# A nanobody against a Mesorhizobium DUF982 protein

A glutamate stands out on the helical face of our target, a DUF982 domain-containing protein from Mesorhizobium. The starting nanobody reaches it with arginines from CDR2, while CDR3 rests on a nearby hydrophobic patch. The structures and changes in binding described here are all computed, not measured.

The target, possibly one domain of the full protein: MRSFSSPVYVRTDRLGLCYGVDHVQKAAEQLRKWSKRGPRWHKAMILCQSALEGDPIDPQIIRKAFQAAAKEADMLFPSD

The starting nanobody, our first lead: EVQLVESGGGLVQAGGSLRLSCVASGIGANLKIMAWYRQPPGNERDWVATIRGRRKQYADSVKGRFTVSRDNAKNTLYLQMNSLEPEDTATYYCWDVLRDIWGQGTLVTVSS

The predicted pose of the binder on its target:
Amino acid sequence: MRSFSSPVYVRTDRLGLCYGVDHVQKAAEQLRKWSKRGPRWHKAMILCQSALEGDPIDPQIIRKAFQAAAKEADMLFPSD
Amino acid sequence: EVQLVESGGGLVQAGGSLRLSCVASGIGANLKIMAWYRQPPGNERDWVATIRGRRKQYADSVKGRFTVSRDNAKNTLYLQMNSLEPEDTATYYCWDVLRDIWGQGTLVTVSS
Repeated sequence: MRSFSSPVYVRTDRLGLCYGVDHVQKAAEQLRKWSKRGPRWHKAMILCQSALEGDPIDPQIIRKAFQAAAKEADMLFPSD
Repeated sequence: EVQLVESGGGLVQAGGSLRLSCVASGIGANLKIMAWYRQPPGNERDWVATIRGRRKQYADSVKGRFTVSRDNAKNTLYLQMNSLEPEDTATYYCWDVLRDIWGQGTLVTVSS
């Protein structure tokens, strides 16, 4: 439904393991857990909330914003 | 290319009011998901308010005193600031969240 083109992998509480975030609801859930909330976090959260409330936002725009928020918070899992 | 221009800042006494405007121009300009931020002197930018569709959200520090609104016919975002306090002194920025575009800012100074 609101699926990303590919998952964004983020750090977990288990060292060496990652969690794949593949749709908007999972992205919003992850953002709420993070304590570092800069401009990228706010963009990602605003877009997630808007999409979940029914606004027609391209999930790939949300994926980009979420990936940037993860990088900002040092939560992006190195999978490249 | 979309541009945002804030205006309406100035010097006001505590307890007073100001209305900030943010005019969006350029091809594809719209005001669907917009935010206001402020940067107090010597500090980082702080979130103030967001308007998205019909929903409005406010930072706790401004709830009940500030109101965000927009006029789509004029491509203008507004921030009505009432009961101003010296702690509201900052440069206020509007932000197009989807395009990640910021205005230049408008300075608000609240004197005691």

Numbering runs sequentially along each chain and follows no antibody scheme.

## Mutant 1: p.Val97Phe

Applied to this binder, p.Val97Phe is predicted to be neutral for binding. Val97, in CDR3, lies against target Ile46 and Leu47, and phenylalanine covers the same residues. The patch seems to accept a ring without rewarding its extra surface, so valine stays.

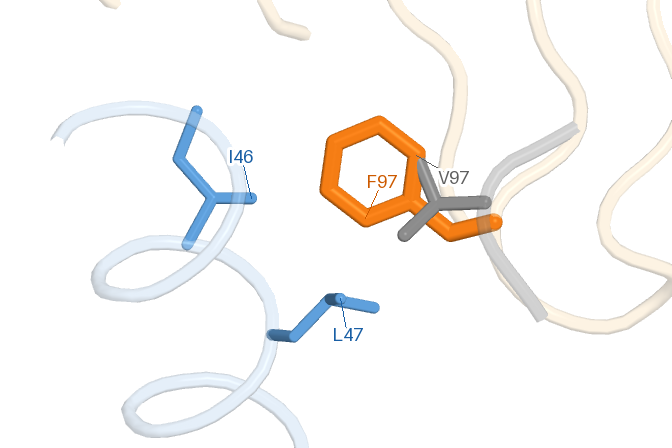
Mutation p.Val97Phe by target Ile46 and Leu47, with the old binder laid onto the new pose, the old side chain gray, the new one orange and target residues blue. Each close-up shows one of several predicted models, with close polar atoms joined by dashes; the description keeps to bonds found in a majority of the models.

## Mutant 2: p.Val97Lys

Try p.Val97Lys, and modelled binding drops. Lysine cannot be placed reliably, but the likely cost is bringing a charge to where valine meets the nonpolar side chains of target Ile46 and Leu47.

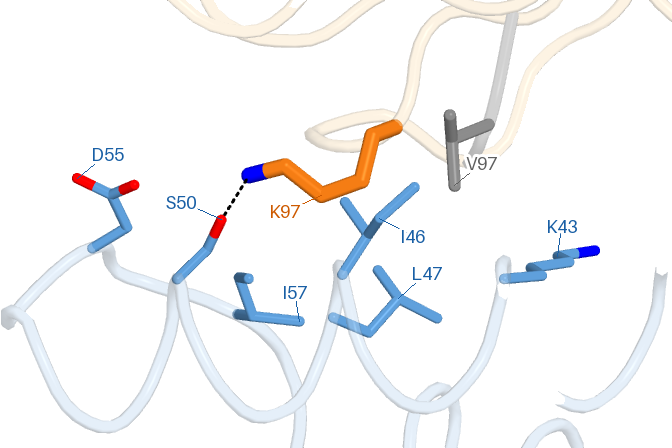
Mutation p.Val97Lys among target Lys43, Ile46, Leu47, Ser50, Asp55 and Ile57.

## Mutant 3: p.Ile33Phe

Per the model, p.Ile33Phe probably leaves recognition of the target intact. Ile33, in CDR1, only grazes target Ile46, Leu47, Ser50 and Ile57. The ring's position is uncertain, so the contacts cannot tell us how it is accommodated. The current lead keeps isoleucine.

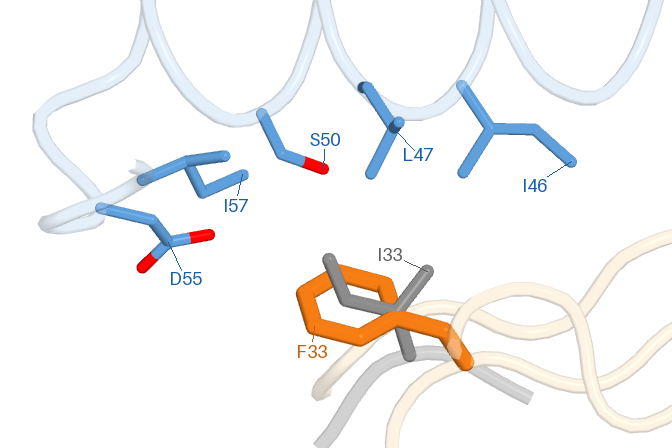
Mutation p.Ile33Phe with target Ile46, Leu47, Ser50, Asp55 and Ile57.

## Mutant 4: p.Gln57Trp

With p.Gln57Trp, the predicted affinity stays where it was. The binder's Gln57, in CDR2, just brushes target Gln49, and tryptophan takes up no well-defined position. This looks like the rim of the interface, with little to lose, and the mutation is not kept.

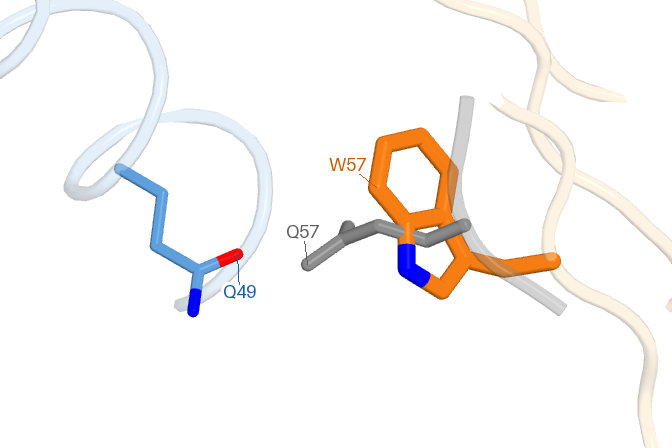
Mutation p.Gln57Trp beside target Gln49.

## Mutant 5: p.Val97Trp

Introduce p.Val97Trp and what you get is a decline in predicted binding. Valine's packing against target Ile46 and Leu47 gives way to an indole with no dependable placement. Since phenylalanine is tolerated here, I suspect tryptophan exceeds the available room.

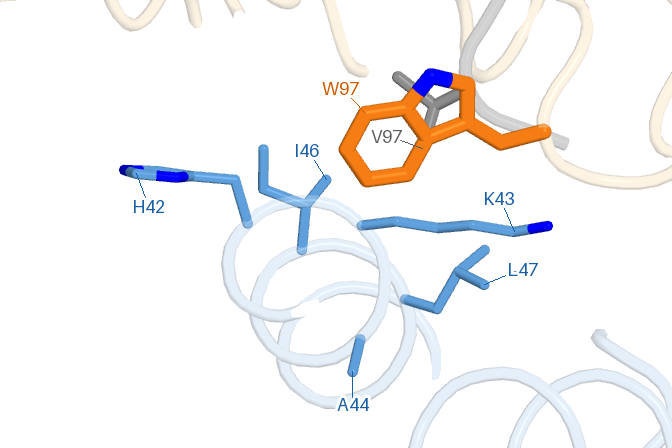
Mutation p.Val97Trp with target His42, Lys43, Ala44, Ile46 and Leu47.

## Mutant 6: p.Arg52Thr

A check of p.Arg52Thr flags the computed affinity as down. Arg52, in CDR2, leans on target Ser50 and forms a salt bridge with Glu53, the target glutamate we began with. Threonine's placement is unclear, but a short, neutral side chain cannot make that ion pair, which plausibly explains the loss.

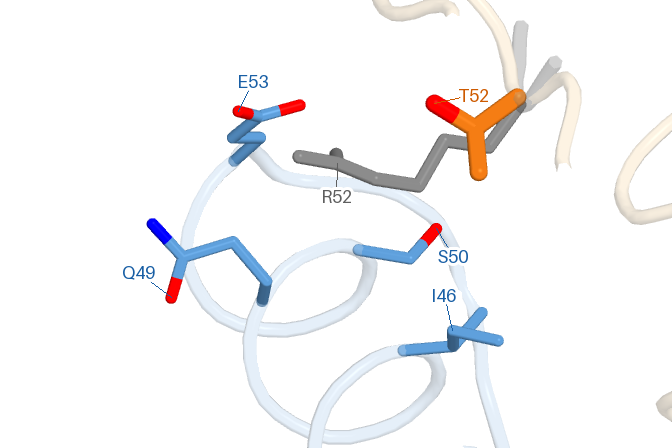
Mutation p.Arg52Thr facing target Ile46, Gln49, Ser50 and Glu53.

## Mutant 7: p.Thr50Ser

In this binder, p.Thr50Ser is predicted to benefit binding. Thr50, in CDR2, sits against target Ile46, whereas serine, a methyl group smaller, hardly reaches it. Less contact does not itself explain a gain, though losing the branch might let neighbouring residues settle. This mutant becomes the current lead.

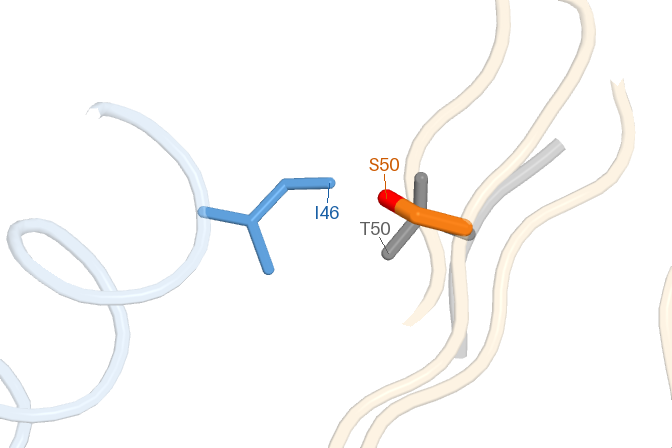
Mutation p.Thr50Ser next to target Ile46.

## Mutant 8: p.Lys32Arg

Try p.Lys32Arg, and binding holds steady in the model. Lys32, in CDR1, has no consistent partner, while arginine makes a salt bridge to Asp55 in a target loop. Such a pair may only repay the cost of shedding water and ordering a long side chain. Lysine stays.

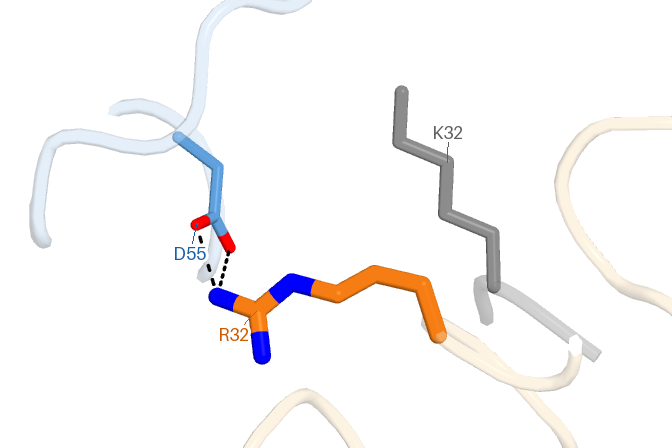
Mutation p.Lys32Arg with target Asp55.

## Mutant 9: p.Ser50Met

By prediction, p.Ser50Met probably leaves recognition unchanged. Methionine turns the binder serine's glancing contact with target Ile46 into real packing, to no advantage, so serine remains. Small size alone is therefore unlikely to explain serine's edge over threonine; the absence of a β-branch would fit both results.

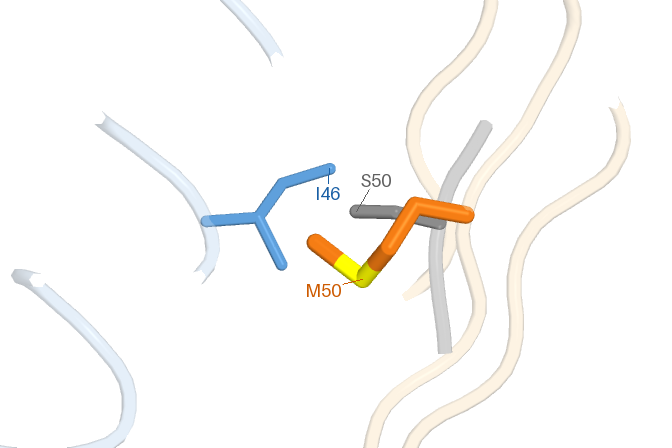
Mutation p.Ser50Met beside target Ile46.

## Mutant 10: p.Ala35Gly

With p.Ala35Gly, the expected affinity is about the same. Neither residue at this CDR1 position keeps contact with the target. Elsewhere, binder Tyr37 gains a hydrogen bond to the backbone of target Pro39, while binder Val97 loses its packing against target Ile46. These shifts may cancel, and alanine is retained.

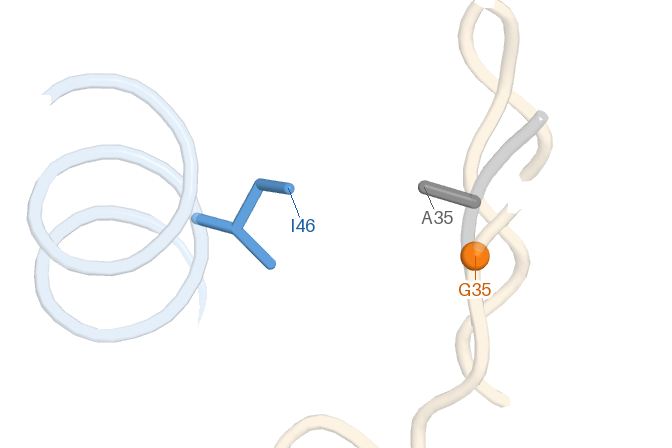
Mutation p.Ala35Gly with target Ile46.

## Mutant 11: p.Arg52Tyr

Introduce p.Arg52Tyr and modelled binding declines. In the current lead, Arg52 runs along target Gln49 and Ser50 and pairs with target Glu53. Tyrosine, whose orientation is unresolved, offers bulk and a hydroxyl, but these apparently cannot replace a positive charge.

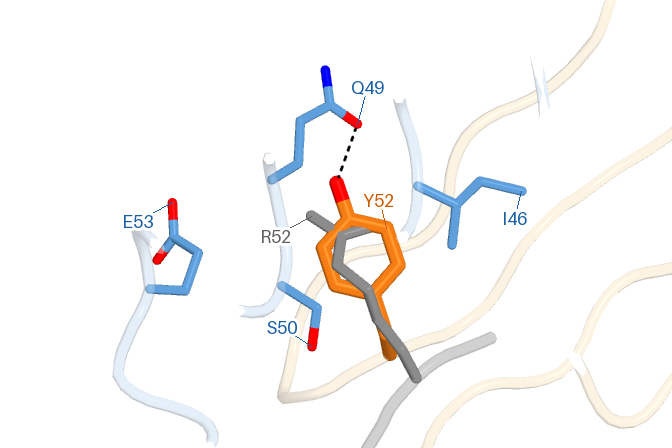
Mutation p.Arg52Tyr opposite target Ile46, Gln49, Ser50 and Glu53.

## Mutant 12: p.Ile33Phe

Checked again, now alongside binder Ser50, p.Ile33Phe comes back with lower predicted affinity. Isoleucine still skims target Ile46, Leu47, Ser50 and Ile57, and the ring again has no reliable position. The contacts do not explain the difference from mutant 3, but tolerance in one background evidently need not transfer to another.

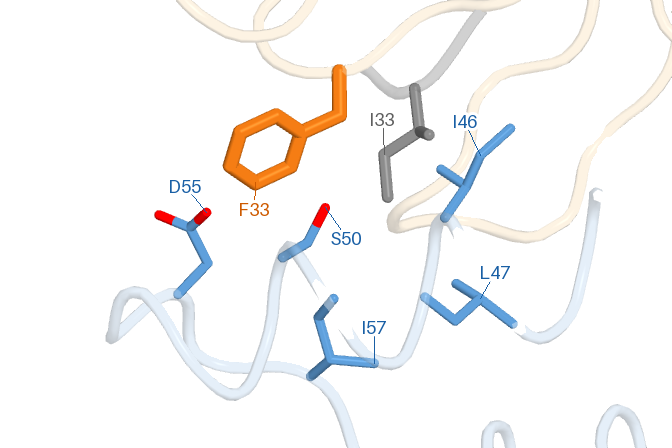
Mutation p.Ile33Phe among target Ile46, Leu47, Ser50, Asp55 and Ile57.

## Mutant 13: p.Arg52Gly

Applied to the current lead, p.Arg52Gly is predicted to be detrimental to binding. The new geometry is uncertain, but glycine has no side chain to cover target Gln49 and Ser50 or reach Glu53. Threonine, tyrosine and glycine all lose despite their different sizes, which points to arginine's combination of charge and reach.

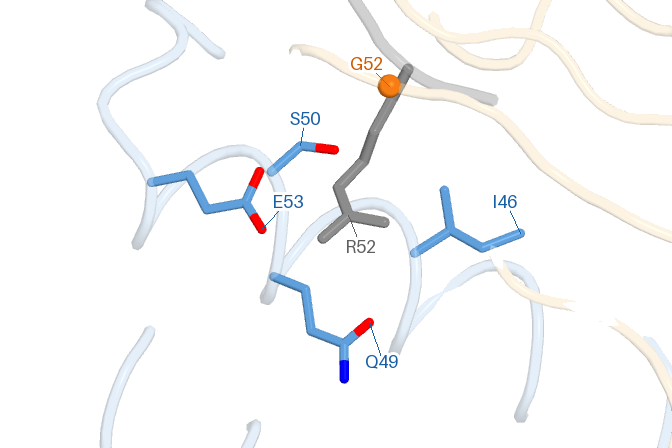
Mutation p.Arg52Gly with target Ile46, Gln49, Ser50 and Glu53.

## Mutant 14: p.Leu98Met

Try p.Leu98Met, and computed binding holds level. Leu98, in CDR3, rests on target Leu47; methionine instead makes faint contact with target Pro56, Ile57 and Ile61. The bond from binder Tyr37 to the target Pro39 backbone reappears, perhaps offsetting the looser packing. The current lead is unchanged.

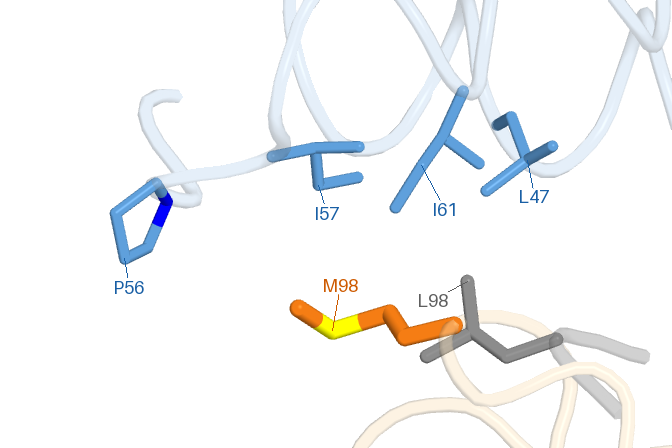
Mutation p.Leu98Met near target Leu47, Pro56, Ile57 and Ile61.

## Mutant 15: p.Asp100Gln

The model suggests that p.Asp100Gln probably preserves recognition. This CDR3 position trades a salt bridge with target Arg40 for packing against target Ile61. Binder Ile33 also settles against target Asp55, and binder Tyr37 again bonds to the target Pro39 backbone. It looks like an even exchange, and aspartate stays.

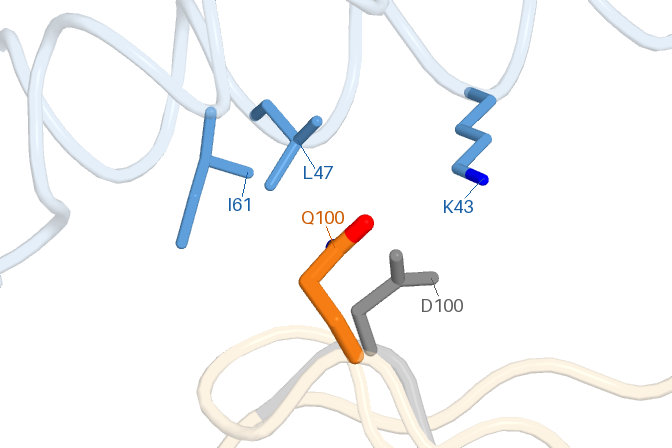
Mutation p.Asp100Gln with target Lys43, Leu47 and Ile61, the old binder superposed on the new pose.

## Mutant 16: p.Trp95Phe

With p.Trp95Phe, the predicted affinity rises sharply. Both rings at this CDR3 position lie against target Lys43, whose methylene chain suits an aromatic partner. The new contacts are elsewhere: binder Tyr37 bonds to the target Pro39 backbone, and binder Leu98 meets target Ile61.

My reading is that the smaller ring lets the whole face seat better. The Tyr37 bond alone is unlikely to account for the gain, because neutral mutants make it too. This becomes the current lead, carrying p.Thr50Ser/p.Trp95Phe.

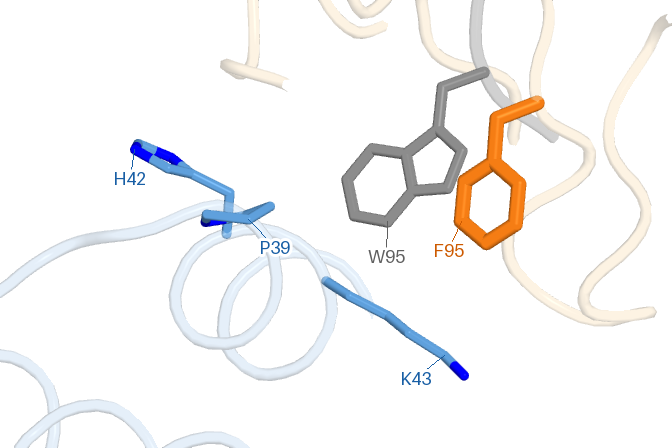
Mutation p.Trp95Phe by target Pro39, His42 and Lys43.

## Mutant 17: p.Arg55Lys

Introduce p.Arg55Lys and you get no real shift in predicted binding. At this CDR2 position, lysine reproduces both arginine's packing and its salt bridge with target Glu53. Either long, positive side chain seems to serve, and arginine is kept.

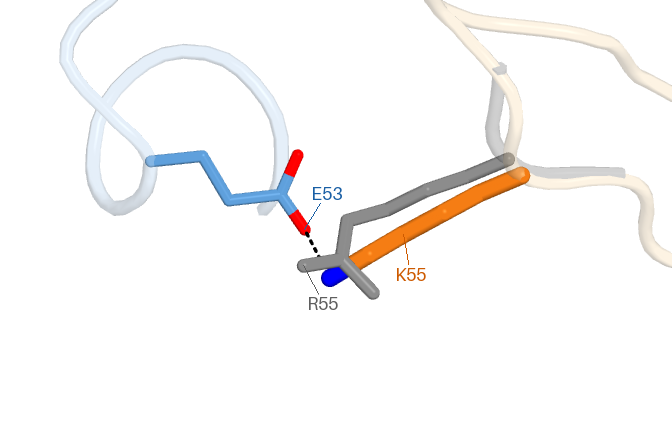
Mutation p.Arg55Lys facing target Glu53.

## Mutant 18: p.Leu98Val

A check of p.Leu98Val flags the computed affinity as up. Leucine in the current lead contacts target Ile61, whereas valine lies against target Ile57. Binder Ile33 gains packing against target Ser50 and Asp55, although binder Arg52 loses a hydrogen bond to target Gln49. The shorter hydrophobic side chain may allow CDR1 closer to the target loop. The mutation is carried forward.

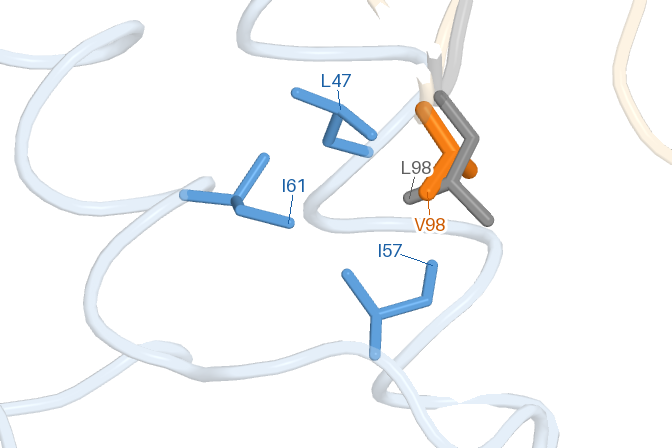
Mutation p.Leu98Val among target Leu47, Ile57 and Ile61.

## What the target wants

The best design is p.Thr50Ser/p.Trp95Phe/p.Leu98Val. It is predicted to bind far better than the starting nanobody, and its interface is modelled with confidence.

Its sequence: EVQLVESGGGLVQAGGSLRLSCVASGIGANLKIMAWYRQPPGNERDWVASIRGRRKQYADSVKGRFTVSRDNAKNTLYLQMNSLEPEDTATYYCFDVVRDIWGQGTLVTVSS

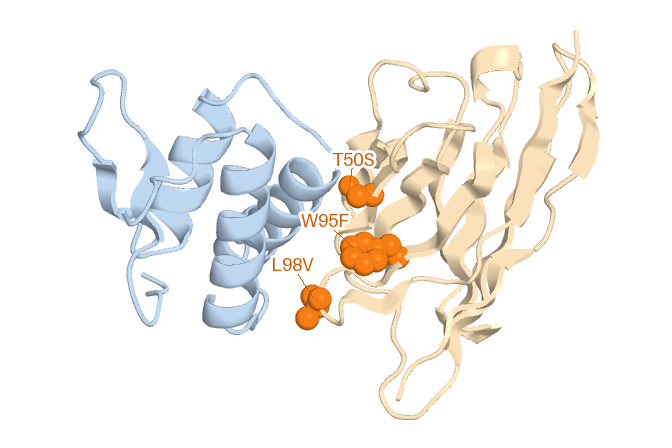
The final complex, with the target pale blue, the binder pale orange and side chains that differ from the start as orange spheres.

The predictions favor a centre of modestly sized side chains. On the binder, Phe95 lies against target Lys43, Val97 covers target Ile46 and Leu47, and Val98 meets target Ile57. Binder Ser50 now packs against target Ile46, and binder Ile33 spans target Ser50, Asp55 and Ile57. Every retained mutation shrinks a side chain while preserving its chemical character.

Around that centre, the predictions favor complementary charges. Target Glu53 calls for arginine at binder position 52 and accepts arginine or lysine at 55. In the final complex, binder Asp100 pairs with target Lys43, though glutamine does about as well in an earlier lead. The binder's framework also takes part, at positions never mutated here: Glu44 pairs with target Arg40, Tyr37 bonds to the backbone of target Pro39 and Lys43, and Trp47 rests on target His42.

On the binder, the predictions argue against uncharged replacements at 52, lysine or tryptophan at 97, tryptophan at 95 and, once serine occupies 50, phenylalanine at 33. An added salt bridge or extra packing does not by itself raise predicted affinity; this site appears to reward a better fit of the surfaces already facing each other.